User: What surface does this minibinder cover on its target, a halobacterial output domain-containing protein?

Target: MDATRLNDALQAEFDSSAADRRVVVRQATDLADAGKPEADRGVALTVDDVVDHLQDAPDGADLVDRWNWWLGALDLAYGGYQQFTVQARADDPELDT

Starting binder: PSLEELIREKEENLARAEEALAYFEREGLYEEGYYKGRKVTYKSIQRQIEELKEYIKELKAQL

The two are predicted to dock like this:
Amino acid sequence: MDATRLNDALQAEFDSSAADRRVVVRQATDLADAGKPEADRGVALTVDDVVDHLQDAPDGADLVDRWNWWLGALDLAYGGYQQFTVQARADDPELDT
Amino acid sequence: PSLEELIREKEENLARAEEALAYFEREGLYEEGYYKGRKVTYKSIQRQIEELKEYIKELKAQL
Repeated sequence: MDATRLNDALQAEFDSSAADRRVVVRQATDLADAGKPEADRGVALTVDDVVDHLQDAPDGADLVDRWNWWLGALDLAYGGYQQFTVQARADDPELDT
Repeated sequence: PSLEELIREKEENLARAEEALAYFEREGLYEEGYYKGRKVTYKSIQRQIEELKEYIKELKAQL
């Protein structure tokens, strides 16, 4: 997955900070490199696929919430997606189990 | 894994997603909500179910 293309798409489609985009882009590229979405869903994860699913969140949701909520849905069906959520937005403690 | 094992696995994935959707519908949660410690959206669960059904159909066509 092209990290620059994903960042540009997220900036164009969602109200977001550069910091939030950097974290989500890192998690999305790590997820794609792990090959888990392709194994679970039968198709490789793409920039367009990510953007399309993040639009499922309620209007006005911030980018990190959109990302975590989508991964939550993936985790409910397939398991093993919680490690790709964004838990620390600065010095926030991790609560992921 | 064999094609039959993959189909069985995807049917289990589908059953879990359908269980989550049924919970959301029972509780009237048609936006975001909580299920099994995860905050998720109704629409994302719906789409996941639709995608899984199509994938299972494609796999079964290969038998």

Reply: It covers a mostly helical surface. The target's Trp69, Ala73, Leu76, Ala77 and Tyr78 form a hydrophobic stretch, bordered by Asp40, Arg41, His53, Asp56 and Asp75. All structures and binding outcomes here come from computation, not experiment.

User: Taking the start as the incumbent, the design to beat, what does K39S+Y55Q do?

Reply: This variant is predicted to be neutral, so the incumbent stays. Binder Ser39 hydrogen-bonds to target Trp69, where lysine packed. Binder Gln55 keeps tyrosine's contact with target Arg41, loses Gly42 and hydrogen-bonds to Tyr78. The new polar contacts may offset the lost packing.

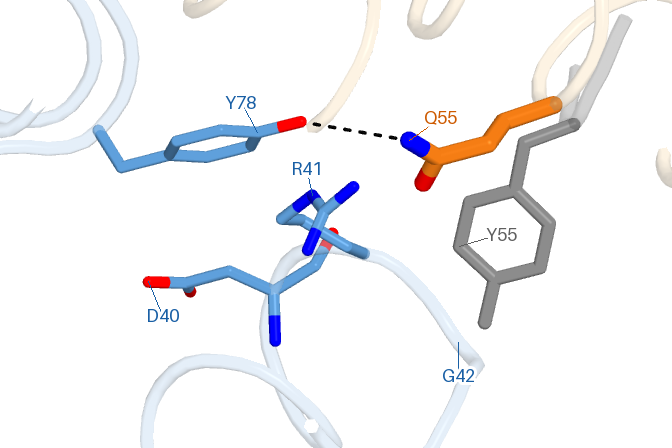
Y55Q near target Arg41, Gly42 and Tyr78, with the old side chain gray, the new one orange and target residues blue. Only one of the repeated predictions is pictured each time, with dashes for its possible hydrogen bonds; the text follows the consensus of the predictions, so the two can differ.

User: What about R16V+T41R?

Reply: The modelled interface deteriorates. Binder Arg16 rested against target Ala77 and hydrogen-bonded to its backbone, whereas valine only grazes Leu76. The binder's new Arg41 reaches target Pro58 as well as Trp69, apparently too little to compensate.

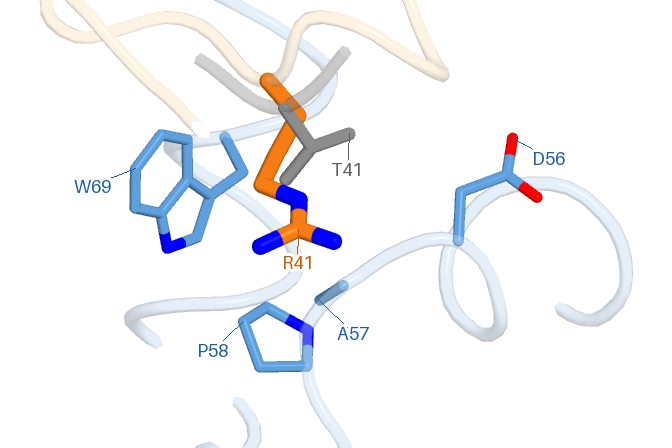
T41R beside target Pro58 and Trp69.

User: And L52E+Y55M?

Reply: This is expected to be a weaker binder. Binder Glu52 still lies against target Tyr78 and adds a hydrogen bond to it, while Met55 keeps target Arg41 but loses Gly42. Binder Asn13 and Gln48 lose their bonds to the target backbone. Putting a charge where leucine packed may also be costly.

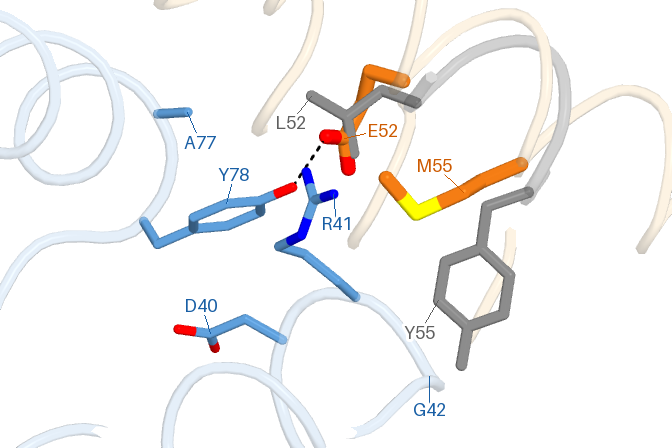
L52E+Y55M near target Arg41, Gly42 and Tyr78.

User: How does K36Y+Y55E fare?

Reply: It is predicted to be harmful. Binder residue 36 loses its faint touch on target Leu76. Binder Glu55 trades packing against target Arg41 and Gly42 for a hydrogen bond to Tyr78, and its charge may sit poorly near target Asp40.

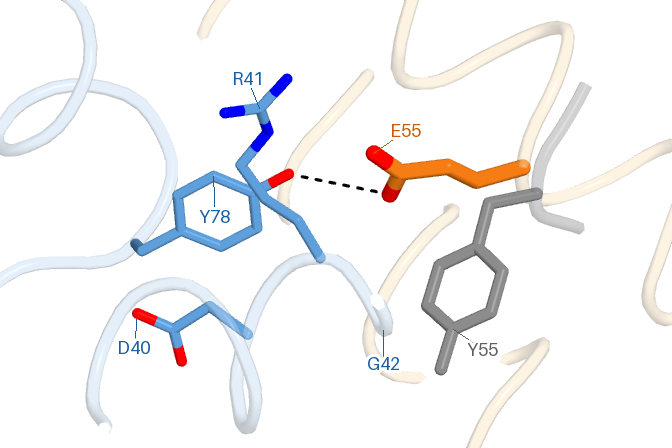
Y55E among target Asp40, Arg41, Gly42 and Tyr78.

User: What happens with A20K+Q48Y?

Reply: The modelled interaction gets far weaker. Binder Lys20 makes fuller contact with target Leu76, and Tyr48 leaves target Ala73 to reach Arg41, His53, Trp70 and Tyr78. Yet binder Asn13 and Arg16 both lose their hydrogen bonds to target Ala77. The added bulk may displace the binder's first helix, which would outweigh the extra contacts.

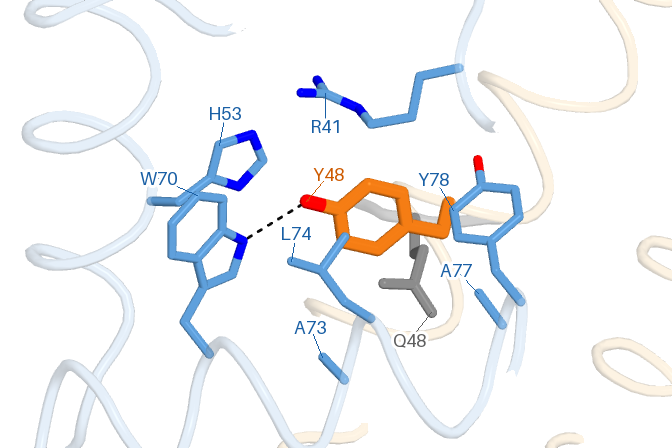
Q48Y amid target His53, Trp70, Ala73, Ala77 and Tyr78.

User: And Q48V+Y55R?

Reply: The modelled interface improves, and this variant becomes the incumbent. Binder Val48 packs only against target Ala73, giving up glutamine's hydrogen bond there and its contacts with Leu74 and Ala77. Binder Arg55 merely brushes target Arg41 and Gly42. A compact nonpolar residue may suit the surface around Ala73, but the contacts don't clearly explain the gain.

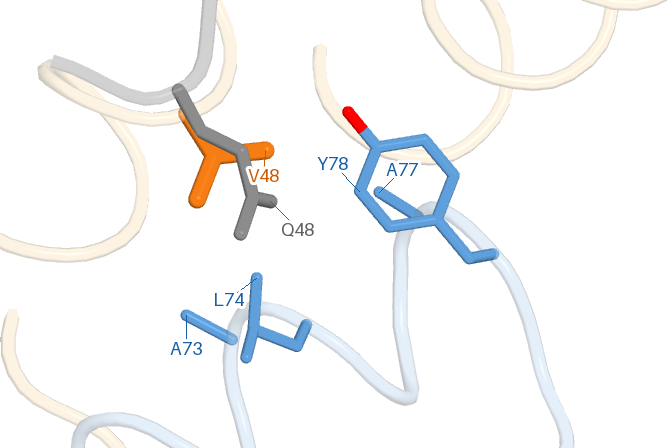
Q48V facing target Ala73, Leu74, Ala77 and Tyr78.

User: What does K10T+L52F do?

Reply: It is predicted to be strongly deleterious. Binder Thr10 loses lysine's hydrogen bond to the backbone of target Asp40. Binder Phe52 touches target Ala77 as well as Tyr78, but binder Asn13 loses its bond to Ala77. Shortening one side chain and enlarging the other may together loosen the first helix's hold.

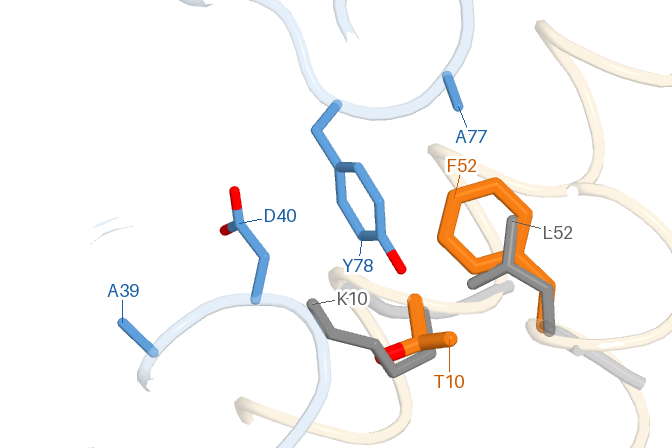
K10T+L52F near target Asp40, Ala77 and Tyr78.

User: How about R16E+R38F?

Reply: The modelled interaction gets weaker. Binder Glu16 loses arginine's hydrogen bond to target Ala77. Binder Phe38 keeps only target Gln82, giving up the Asp75 salt bridge and packing against Gly72 and Leu76. Neither new side chain can donate a hydrogen bond, which probably matters beside these target oxygens.

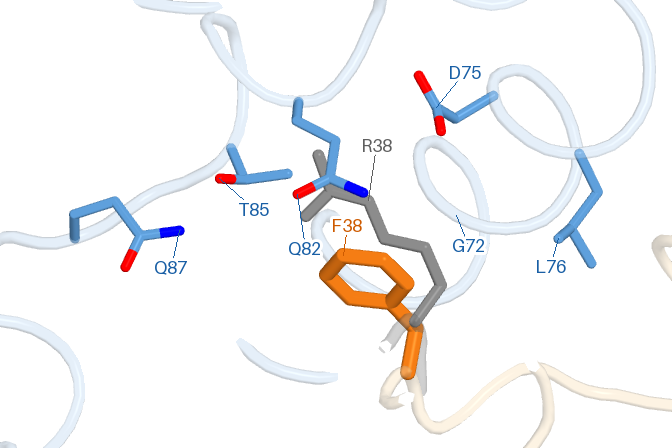
R38F beside target Gly72, Asp75, Leu76 and Gln82.

User: And E32P+R55E?

Reply: A weaker binder is expected, although contacts grow. Binder Pro32 adds target Pro58 to its Trp69 contact, and Glu55 settles against target Arg41. The contacts don't explain the loss; proline may strain the binder's strand, or target Asp40 may repel the glutamate.

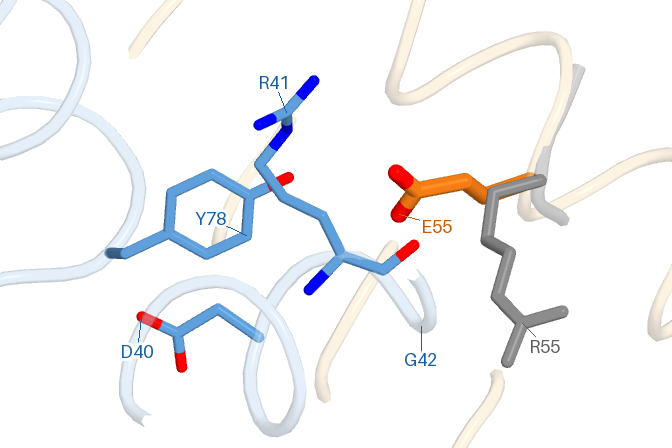
R55E near target Asp40, Arg41 and Gly42.

User: What comes of A20V+K43R?

Reply: The pair is predicted to be harmless, but is not carried forward. Binder Val20 sits more snugly on target Leu76 than alanine did, and Arg43 adds a salt bridge to target Asp56, where lysine only packed. Competition from water may leave that bridge worth little.

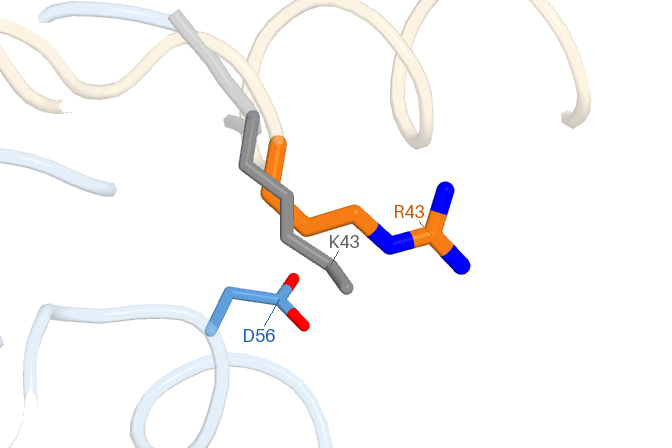
K43R beside target Asp56.

User: What about P1Q+N13Q?

Reply: This variant is predicted to be beneficial and takes over as incumbent. Binder residue 1 has no lasting target contact before or after. Binder Gln13 exchanges asparagine's hydrogen bond to target Ala77 for packing there, and keeps Tyr78. The longer side chain may fit that patch better, though neither swap is tested alone.

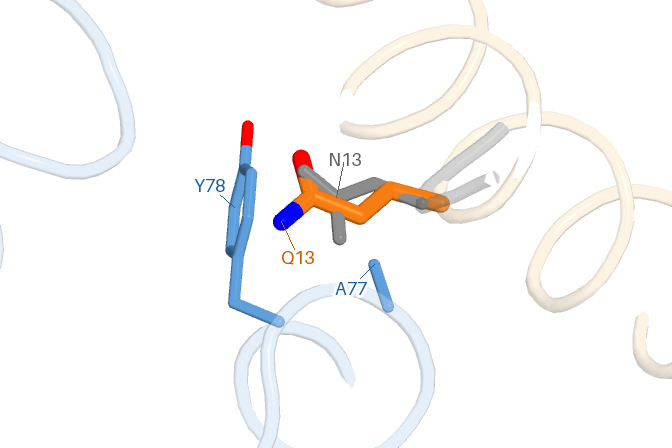
N13Q against target Ala77 and Tyr78.

User: And K39M+R47A?

Reply: This is expected to be a stronger binder, and both swaps join the incumbent. Binder Met39 lies against target Trp69, which lysine only skimmed. Binder Ala47 gives up salt bridges to target Asp52 and Asp56 and a hydrogen bond to His53, while binder Glu31 and Glu32 gain contact with target Pro58. Methionine suits an aromatic face, and better packing may outweigh the lost polar contacts.

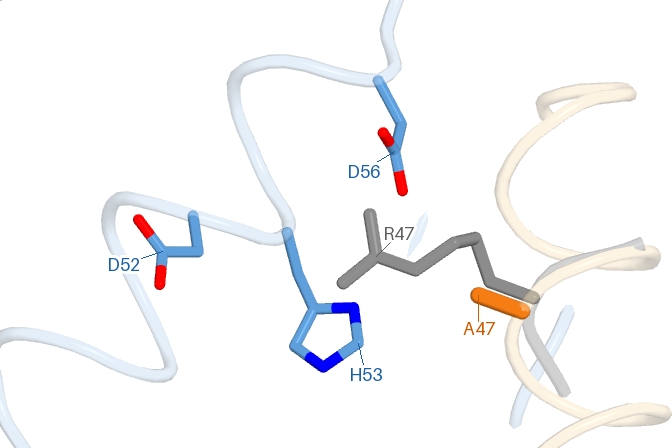
R47A near target Asp52, His53 and Asp56.

User: How does V40W+L52M fare?

Reply: The modelled interface deteriorates sharply. Binder Val40 nestled against target Gly72, Ala73 and Leu76, but tryptophan keeps only Leu76. Binder Met52 loses target Tyr78, and the backbone hydrogen bond between binder Thr41 and target Trp69 disappears. The large ring plausibly lifts the strand off the target helix.

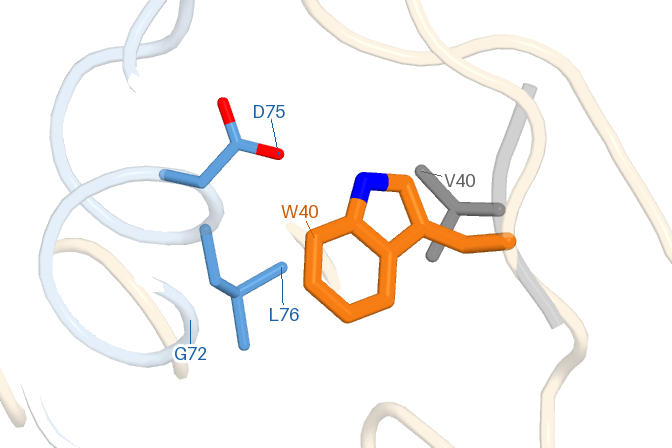
V40W near target Gly72, Asp75 and Leu76, with the old binder laid onto the new pose.

User: What about E32R+V40L?

Reply: The modelled interaction is about as strong, so the incumbent remains. Binder Arg32 keeps target Trp69 but loses Pro58, and Leu40 retains only target Gly72. Binder Thr41 loses its backbone bond here too, so that loss alone is unlikely to explain the previous variant's drop.

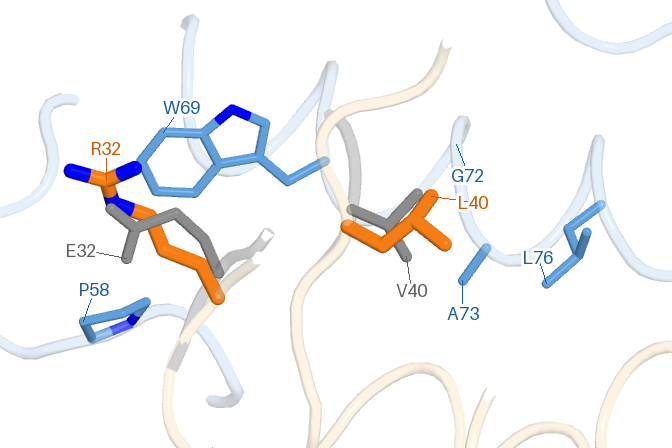
E32R+V40L near target Pro58, Trp69 and Gly72.

User: And E32Y+V48T?

Reply: These swaps are predicted to be neutral and are not kept. Binder Tyr32 touches target Pro58 and Trp69, as glutamate did. Binder Thr48 only grazes target Ala73, where valine packed, but their similar shapes may make the exchange tolerable.

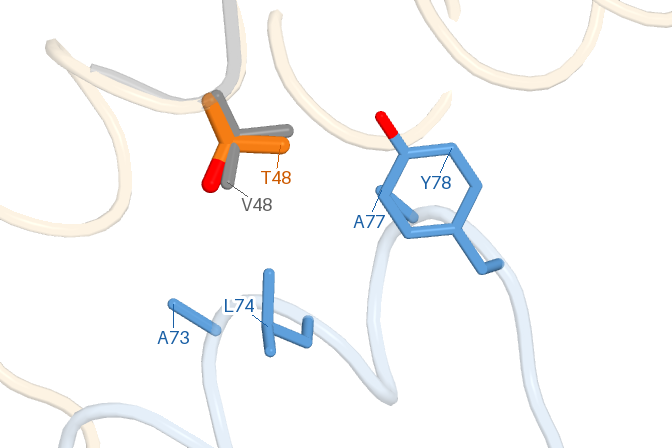
V48T facing target Ala73, Leu74, Ala77 and Tyr78.

User: What does V40T+V48M do?

Reply: The modelled interface holds steady, as does the incumbent. Binder Thr40 loses target Leu76 but hydrogen-bonds to the backbone of Trp69 and Ala73. Binder Met48 extends beyond target Ala73 to Leu74, Ala77 and Tyr78. Its flexible chain may fit where a rigid tyrosine could crowd its neighbors.

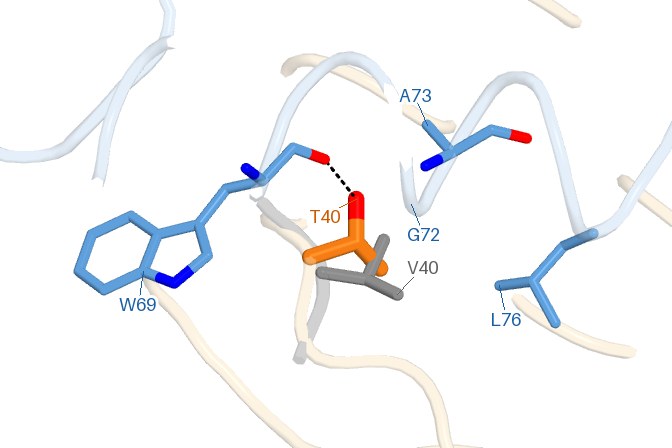
V40T beside target Trp69, Gly72, Ala73 and Leu76.

User: How about K10R+R55K?

Reply: Binding is expected to be similar, leaving the incumbent in place. Binder Arg10 moves the backbone hydrogen bond from target Asp40 to Ala39 while leaning on Asp40. Binder Lys55, like arginine, hardly meets the target. Both swaps preserve charge and reach, which probably limits their effect.

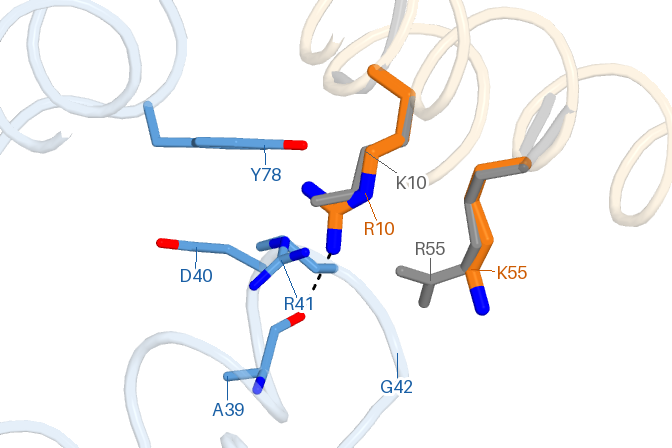
K10R+R55K near target Ala39, Asp40 and Gly42.

User: And K10R+E32A?

Reply: This variant is predicted to be harmless, without displacing the incumbent. Binder Arg10 bonds to the backbone of target Ala39 as well as Asp40. Binder Ala32 still touches target Pro58 and Trp69, suggesting that this contact needs little side chain.

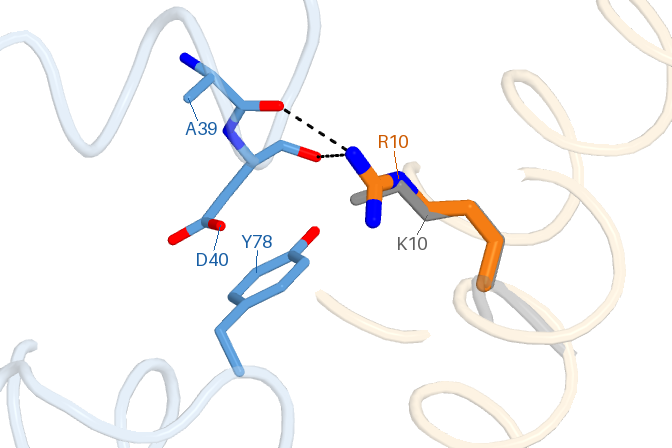
K10R beside target Ala39 and Asp40.

User: What happens with R38Q+R55M?

Reply: The modelled interaction is essentially unchanged, and the incumbent stays. Binder Gln38 replaces arginine's packing and salt bridge with hydrogen bonds to target Asp75, Gln82 and the Gly72 backbone. Binder Met55 makes firmer contact with target Arg41. Hydrogen bonding seems able to stand in for charge at position 38.

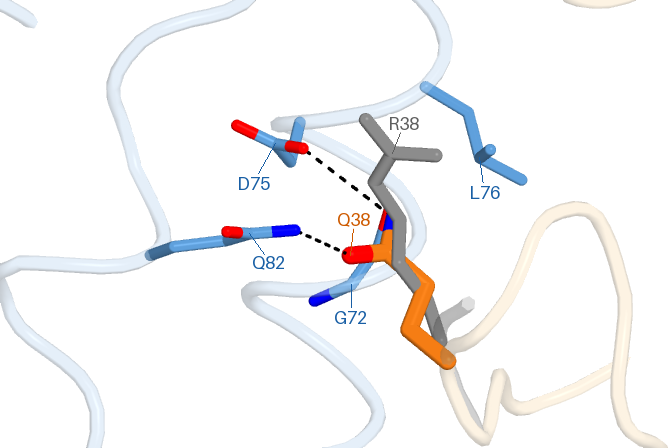
R38Q among target Gly72, Asp75, Leu76 and Gln82.

User: Which design comes out best overall?

Reply: The one carrying P1Q+N13Q+K39M+R47A+Q48V+Y55R, which is expected to be a far stronger binder than the start and has a confidently predicted interface.

Its sequence: QSLEELIREKEEQLARAEEALAYFEREGLYEEGYYKGRMVTYKSIQAVIEELKERIKELKAQL

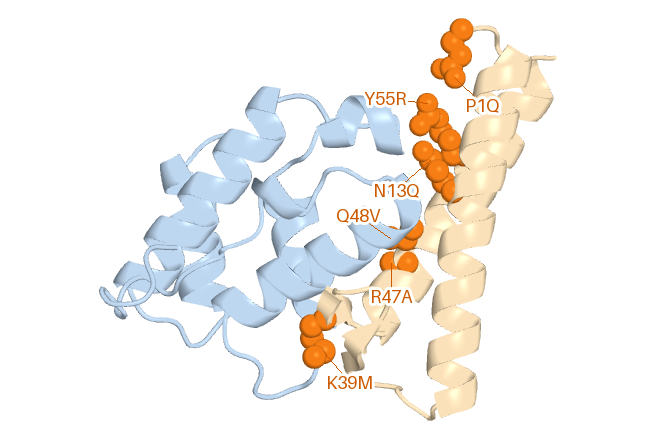
The whole final complex, with the target pale blue, the binder pale orange and side chains that differ from the start as orange spheres.

User: What does this target want from a binder?

Reply: The predictions favor close packing along its hydrophobic stretch, with hydrogen-bond donors around it. Because the swaps come in pairs, each positional preference is an inference.

In the center, they favor binder Met39 on target Trp69, a modest side chain such as valine at binder position 40 against target Gly72 and Ala73, and a compact or flexible one at 48. Binder Gln13 and Leu52 cover target Tyr78.

Around that, they favor long donors at binder positions 10 and 16, reaching the backbone of target Asp40 and Ala77, and arginine or glutamine at 38 facing target Asp75. Binder Glu51 pairs with target Arg41 and His53, though no swap tests it. Binder position 32 accepts varied side chains, and salt bridges from 43 and 47 appear dispensable.

The predictions disfavor variants with aromatic rings at binder positions 38, 40, 48 or 52, glutamate at 16, 52 or 55, or proline at 32. Above all, they favor a snug center that leaves the first helix's hydrogen bonds to the target within reach.